# Mutating a minibinder against a tea pectinesterase inhibitor domain

The surface covered by this binder was mostly helical, with aliphatic and small polar side chains bordered by lysines and glutamates. It belonged to a pectinesterase inhibitor domain-containing protein from Camellia sinensis, the tea plant. All structures and outcomes here were predicted by models, and none was tested in the laboratory.

Target sequence: MTRIVLLFVLFSLNYHSHADLIADTCQKSEYPDLCNSTLRSDPRSAKADATGLARIMLEAALIKASTTFNQVKKLLSKTTDPVLKEYLTTCTDLYESIVEEIPKAIQNVGSDNNEAIHQGDSAMTNADTCEGIFSEEPNKRKSPFTANNIAVQHLVAIAEDILASLG

Starting design, a 73-residue minibinder: DSDDDSDLDDFDDDDLAEIILDLLRIAGPDVVYLFLAQQVDPKIWEPILAAVKKRNPEAAEVVKQVIQEIEAQ

Modelled complex:
Amino acid sequence: MTRIVLLFVLFSLNYHSHADLIADTCQKSEYPDLCNSTLRSDPRSAKADATGLARIMLEAALIKASTTFNQVKKLLSKTTDPVLKEYLTTCTDLYESIVEEIPKAIQNVGSDNNEAIHQGDSAMTNADTCEGIFSEEPNKRKSPFTANNIAVQHLVAIAEDILASLG
Amino acid sequence: DSDDDSDLDDFDDDDLAEIILDLLRIAGPDVVYLFLAQQVDPKIWEPILAAVKKRNPEAAEVVKQVIQEIEAQ
Repeated sequence: MTRIVLLFVLFSLNYHSHADLIADTCQKSEYPDLCNSTLRSDPRSAKADATGLARIMLEAALIKASTTFNQVKKLLSKTTDPVLKEYLTTCTDLYESIVEEIPKAIQNVGSDNNEAIHQGDSAMTNADTCEGIFSEEPNKRKSPFTANNIAVQHLVAIAEDILASLG
Repeated sequence: DSDDDSDLDDFDDDDLAEIILDLLRIAGPDVVYLFLAQQVDPKIWEPILAAVKKRNPEAAEVVKQVIQEIEAQ
């Protein structure tokens, strides 16, 4: 019993030491719960430094953006409402830009963090624009992608928070 | 109100193959590894691989290697 408790404590201390980097990183983030769930679900986070954590966040954002891009294209192909079709065509173009920008940001992580942040800002603006067009007068529609648009923005924002903290 | 509220519920094997080909082209096999391991039911990996092969046989070899790496874990 005593040795098992000691092994539990030593195991917890090791996880707490690296989880302190994840916990420290995420508590400074605008979205600490999403930061924690994303990083802790990726086994590469256990060995990553802060630059690696930012890269992991951008890769999660890329996956979300790529699935959203394909969801938008699929809905567009089924849509007959001309207003919704126009909005989905715009979102298709915006998400095409997002899935091109995030890999550029990933390439700049570590070598040019300010450029990575700039590219992330552009991706976030494009997701926000896709969300916002559905609310424009006079032809409002309910956005089918609110959760997706928010997730892309929040994942990129977390990555940018990490990169900005590295100075 | 079923248990099918995953982001991927509306996608068939052809849709998922297109996403995989996009991820492979844009970001490479490590991101495809993450996508398959975390978000795609292992039971549909072989049908997805067949759909990838139909579109791009060279990419299918890379995806096959990624699947083998996941299964070796």

Each trial mutated the best design so far, called the template, and was compared with it. Target residues are always labelled as such; all others belong to the binder.

## Trial 1: I26->R

I26, in the binder's second helix, lay against target L62, V99 and P103. With arginine in its place, predicted affinity rose sharply, and the mutant became the template.

R26 kept target V99 and P103 and added a hydrogen bond to the backbone of that valine. L23 took over target L62 and L34 reached target D42, although E18 lost its salt bridge to target K73 and D15 its packing against target K74. The hydrogen bond may have helped, or isoleucine may simply have fitted this spot poorly.

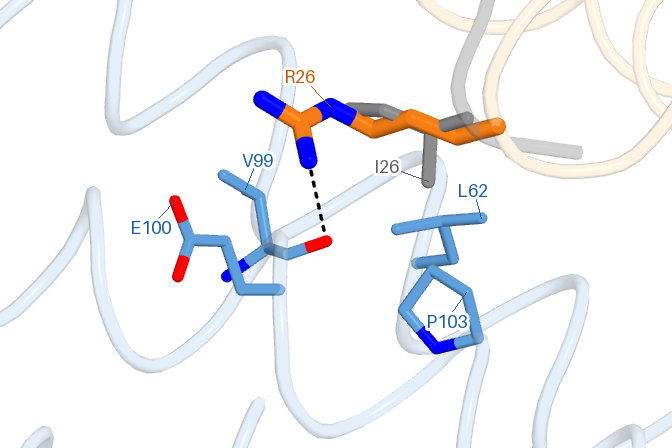
I26->R beside target L62, V99, E100 and P103, with the old side chain gray, the new one orange and target residues blue. In every panel, a dashed line is a polar contact in that particular model; only those that persist from model to model count as bonds in the text.

## Trial 2: D4->V/Y33->L

D4, in the N-terminal loop, touched target A147, and Y33 in helix 3 rested on target P43. Replacing them with valine and leucine left predicted affinity about the same, and the template was kept.

Neither new residue held a steady contact, which suggests that the original contacts contributed little.

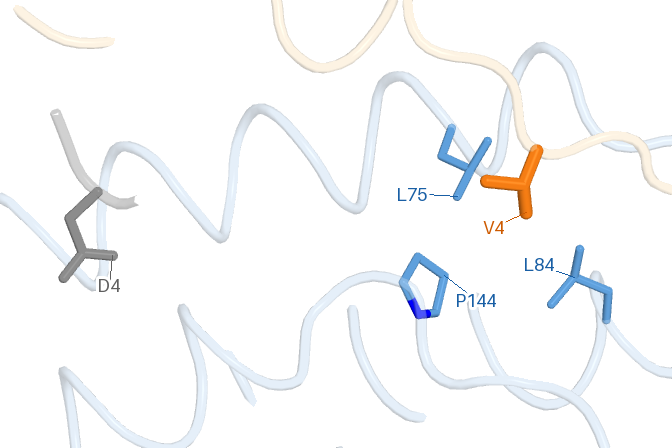
D4->V with target L75, L84 and P144, the old binder laid onto the new pose.

## Trial 3: D7->N/D10->K

D7 in helix 1 formed a salt bridge with target K64 and a backbone hydrogen bond to target Q71, while the loop residue D10 made a backbone hydrogen bond to target K74. The calculation had no real preference for the double mutant, so the template stood.

N7 lost both interactions and K10 only grazed target K74. However, D12 formed a salt bridge with that lysine, so a neighboring acid may have compensated.

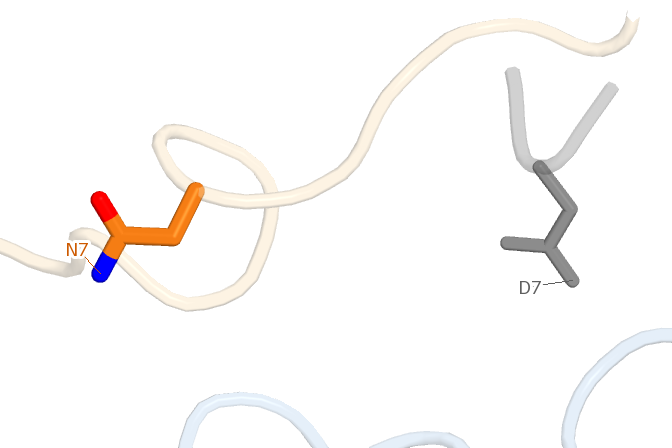
D7->N with the old binder laid onto the new pose and no target residue near enough to draw.

## Trial 4: D15->A/Y33->N

D15 in helix 2 paired with target K74, and Y33 contacted target P43. The mutant performed about as well as the template in silico and was not carried forward.

A15 merely brushed target N70, and N33 had no steady partner. New contacts, of F11 with target T67 and E18 with target N70, possibly offset the lost salt bridge.

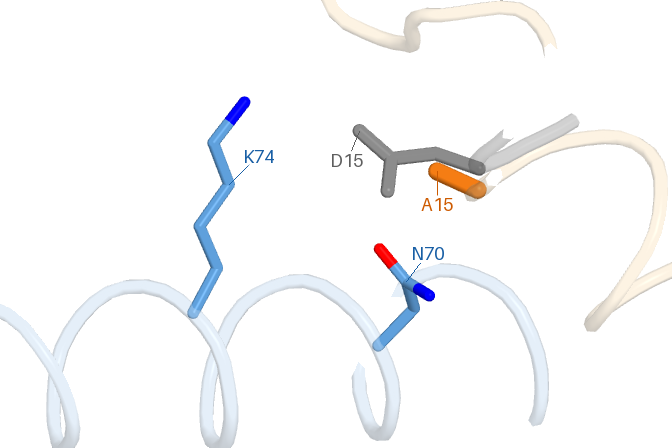
D15->A with target N70 and K74.

## Trial 5: V31->I/K54->R

V31 in helix 3 sat against target E59 and I63, whereas K54 in helix 4 had no steady target contact. The pair was predicted to improve binding, and both mutations entered the template.

I31 kept the valine's partners and also reached target L62, while R54 stayed off the interface. Isoleucine is one carbon larger and plausibly covered this hydrophobic patch more fully, but neither mutation was tried alone, so the credit could not be assigned.

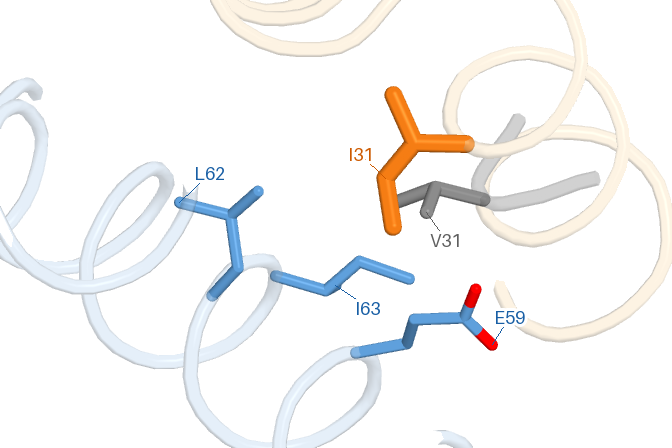
V31->I with target E59, L62 and I63.

## Trial 6: A27->L/F35->H

A27 in helix 2 lightly touched target L62, and F35 in helix 3 lay across target I63 and T67. The calculation strongly disfavored this pair, and it was discarded.

The mutant could not be placed reliably on the target, leaving no contacts to interpret. Leucine may have crowded a tight space, histidine may have been too polar for target I63, or both.

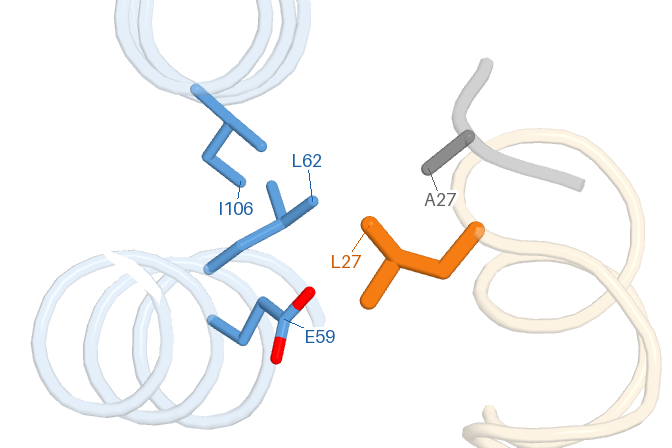
A27->L with target E59, L62 and I106.

## Trial 7: D3->A

D3, in the N-terminal loop, had no steady partner on the target. Predicted affinity was essentially unchanged with alanine, and the template remained.

A3 made no steady contact either, so the charge here probably mattered little.

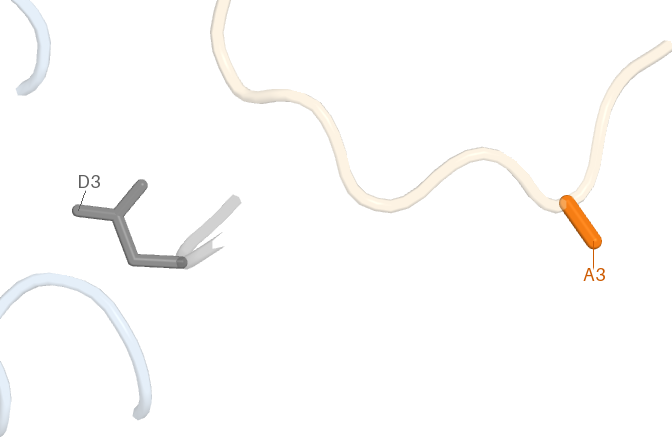
D3->A with the old binder laid onto the new pose and no target residue in drawing range.

## Trial 8: A27->G

This mutation removed the methyl group of A27, which skimmed target L62. Predicted affinity fell, so alanine stayed.

G27 was still just in touch with target L62, but contacts shifted elsewhere: L34, for example, lost target R44 and E59. Glycine makes a backbone more flexible and may have loosened helix 2 and its support for helix 3.

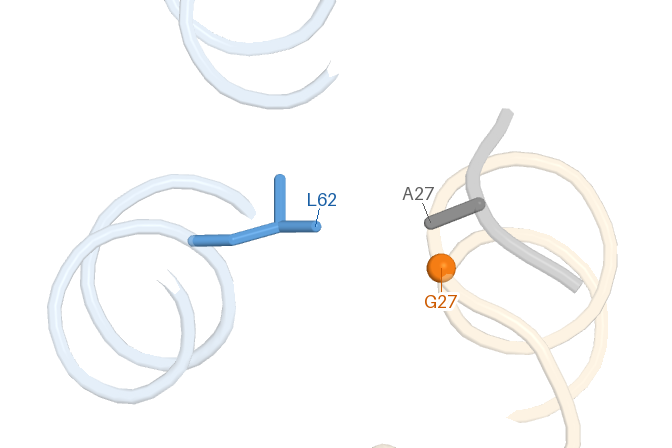
A27->G with target L62.

## Trial 9: D15->N

In the current template, D15 both leaned on target K74 and formed a salt bridge with it. Asparagine, its neutral counterpart, underperformed in silico and was dropped.

N15 made only glancing contact with target N70 and K74. Losing the charge pair was a likely cause, yet alanine had been tolerated here in trial 4, alongside Y33->N and on an earlier template. The value of this salt bridge therefore seemed to depend on context.

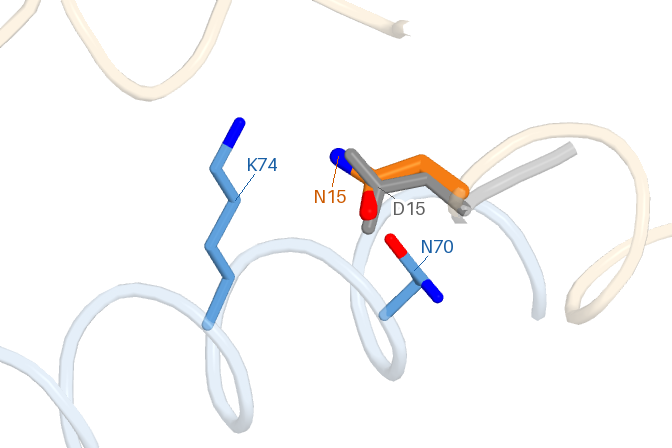
D15->N with target N70 and K74.

## Trial 10: A27->N

A27, with its faint contact to target L62, was next changed to asparagine. This was predicted to impair binding severely, and the template was retained.

N27 actually made fuller contact with target L62, a reminder that more contact need not be favorable. A polar amide pressed against leucine may give up water without gaining hydrogen bonds. Together with the glycine and leucine trials, this suggested a need for a small, helix-forming residue.

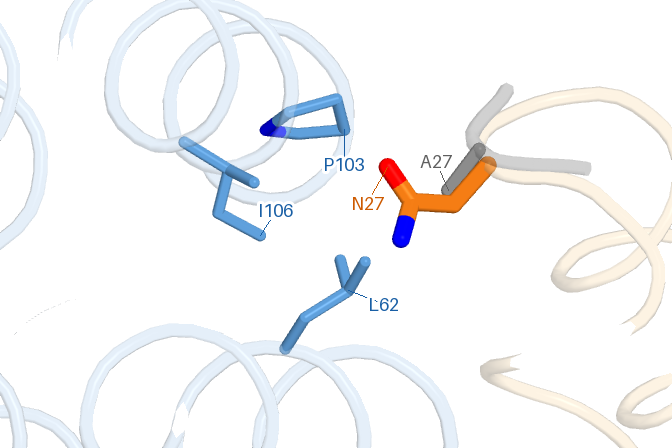
A27->N with target L62, P103 and I106.

## Trial 11: F11->A

F11, in the loop between helices 1 and 2, spread its ring over target T67, N70 and Q71. Trimming it to alanine was disfavored by the calculation, and phenylalanine was kept.

A11 held no steady contact, and F35 also lost target T67. The ring probably anchored the loop by covering a stretch of target helix that a methyl group could not reach.

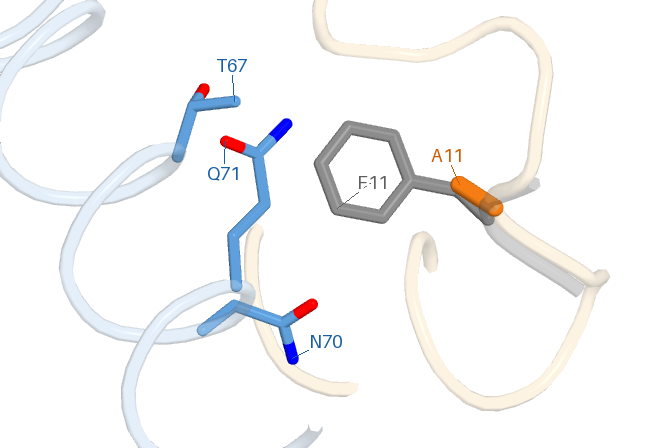
F11->A with target T67, N70 and Q71.

## Trial 12: I19->F/Q39->N

I19 in helix 2 nestled against target T67 and N70, while Q39 in helix 3 only just met target I63. Predicted affinity fell steeply, and neither mutation was adopted.

F19 contacted target S66 and T67 but not target N70, and N39 remained marginal. F11, D15 and L23 each lost a packing contact. The bulky ring may have disturbed the seating of helix 2, though its effect was not separated from that of Q39->N.

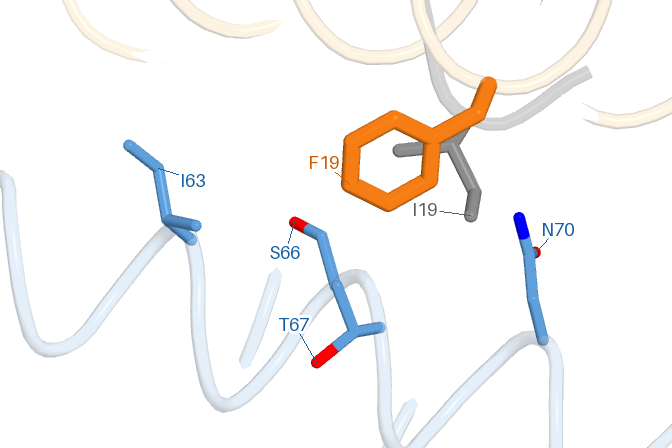
I19->F with target I63, S66, T67 and N70.

## Trial 13: L23->N

L23 in helix 2 lay against target L62 and S66. The asparagine variant underperformed by a wide margin in silico and was set aside.

N23 hydrogen-bonded to target S66 but lost target L62, and F11, I19 and F35 all lost target T67. A new hydrogen bond apparently could not replace nonpolar packing in the middle of the interface.

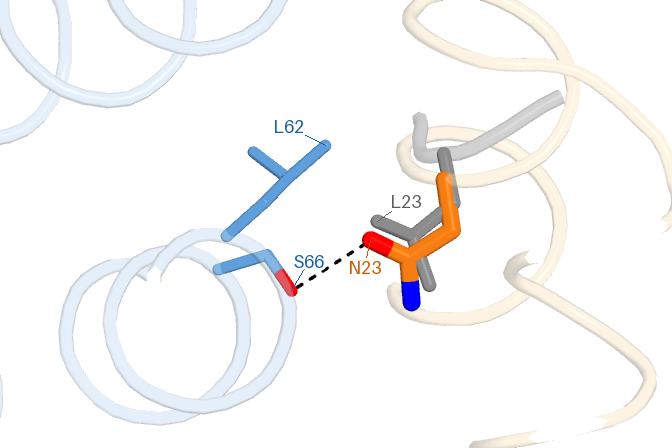
L23->N with target L62 and S66.

## Trial 14: L34->Q/F35->Y

In helix 3, L34 rested on target R44 and E59, and F35 on target I63 and T67. The two mutations together were predicted to impair binding greatly, so the template stayed.

Q34 traded the leucine's packing for a hydrogen bond to target D42, while Y35 kept the old ring's partners. Arginine and glutamate have nonpolar stems that leucine can cover, and losing that cover may have been costly. Burying the tyrosine hydroxyl was another possible cost.

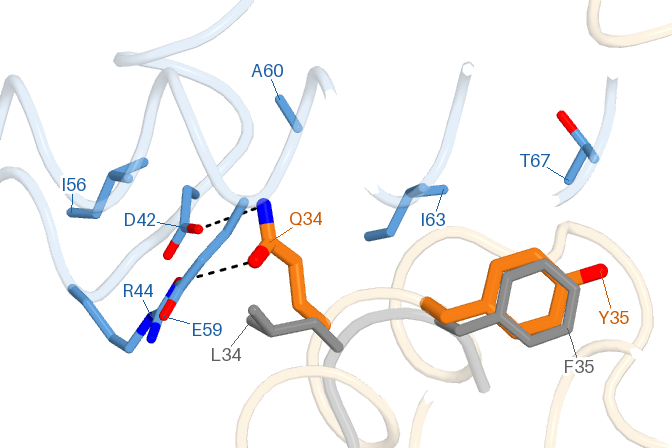
L34->Q/F35->Y with target D42, R44, I56, E59, A60, I63 and T67.

## Trial 15: E18->A/R26->K

By now E18 in helix 2 had a hydrogen bond to target N70 and a salt bridge with target K73, while R26 only rested against target V99. The calculation disfavored the double mutant, which was not kept.

A18 lost both polar interactions. K26 touched target V99 and P103 and paired with target E100, but L34 lost target R44 and E59. The losses may have outweighed the new salt bridge, although neither mutation could be blamed alone.

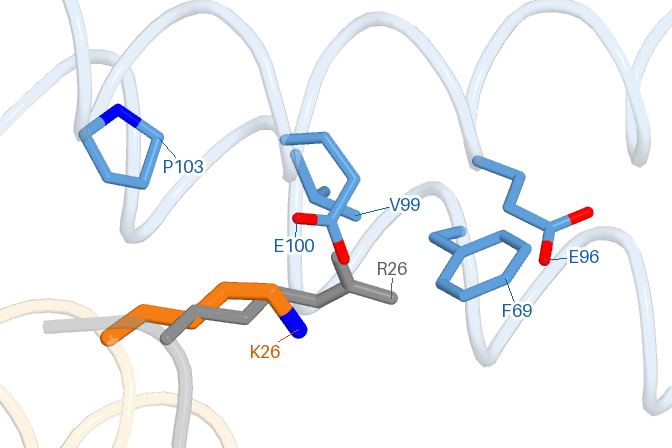
R26->K with target F69, E96, V99, E100 and P103.

## Trial 16: R26->V

R26, still against target V99 but without its earlier hydrogen bond, was replaced by valine. The mutant outperformed the template in silico and took its place.

V26 contacted target V99 and P103, and neighboring R25 gained a salt bridge with target E100. Hydrophobicity alone could not explain this, since isoleucine had fared far worse than arginine. Perhaps the smaller valine fitted where isoleucine had not, or the intervening mutations had changed the site.

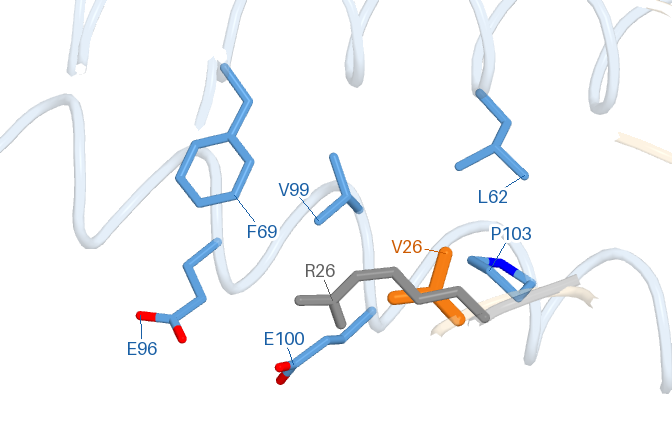
R26->V with target L62, F69, E96, V99, E100 and P103.

## Trial 17: D9->A

D9 in helix 1 made no lasting contact with the target. Alanine left predicted affinity about level and was not adopted.

A9 was equally uninvolved, as would be expected for a position outside the interface.

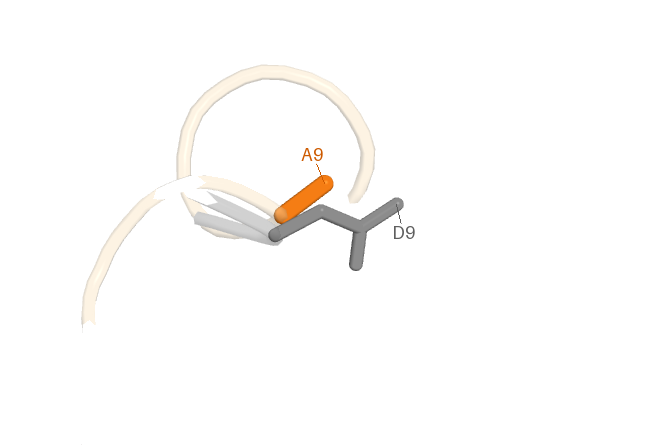
D9->A, with no target residue close enough to draw.

## Trial 18: D9->A/Q68->R

The same mutation was combined with a change at Q68 in helix 5, which also lacked a steady target contact. The calculation neither favored nor disfavored the pair, and the template was unchanged.

Neither A9 nor R68 engaged the target, which probably explained the indifference.

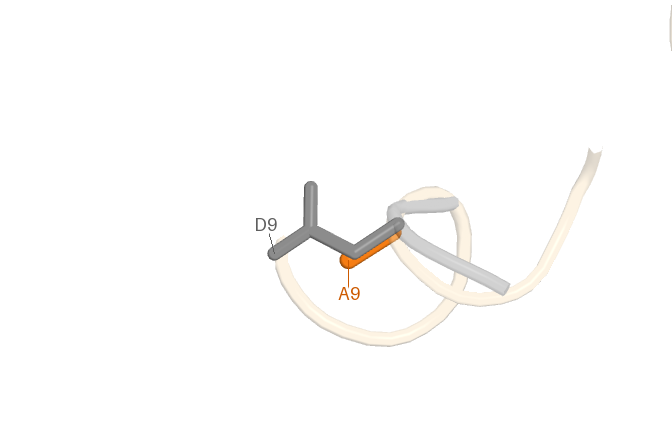
D9->A in the double mutant, with no target residue near enough to show.

## The final design: I26->V/V31->I/K54->R

The best design came from trial 16. It far outperformed the starting design in silico, and its interface was predicted with confidence.

Final sequence: DSDDDSDLDDFDDDDLAEIILDLLRVAGPDIVYLFLAQQVDPKIWEPILAAVKRRNPEAAEVVKQVIQEIEAQ

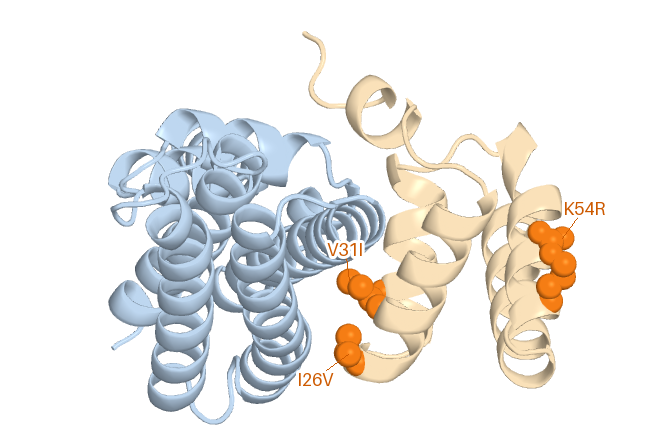
The final complex, with the target pale blue, the binder pale orange and the side chains changed by I26->V/V31->I/K54->R as orange spheres.

## What this target wants from a binder

The predictions favored a nonpolar face over target L62, I63, S66 and T67, supplied by I19 and L23 from helix 2 and I31 and F35 from helix 3. The ring of F11 extended it toward target N70 and Q71, and L34 toward target R44 and E59. Single mutations supported the roles of F11 and L23; evidence for the others came from paired mutations.

Near target V99 and P103, compact side chains were preferred: valine at binder position 26 and alanine at 27. Around the rim, the final model paired D7 with target K64, D15 with target K74, E18 and D22 with target K73, and R25 with target E100, although some charge pairs appeared dispensable or dependent on context. The mutations tried at binder positions 3, 4, 9, 33 and 68 made little predicted difference.

The calculations argued against trading nonpolar packing for polar amides, even when a hydrogen bond resulted, and against shrinking F11 or moving away from alanine at position 27. Less certainly, they also disfavored extra bulk at position 19 and more polar rings at 35.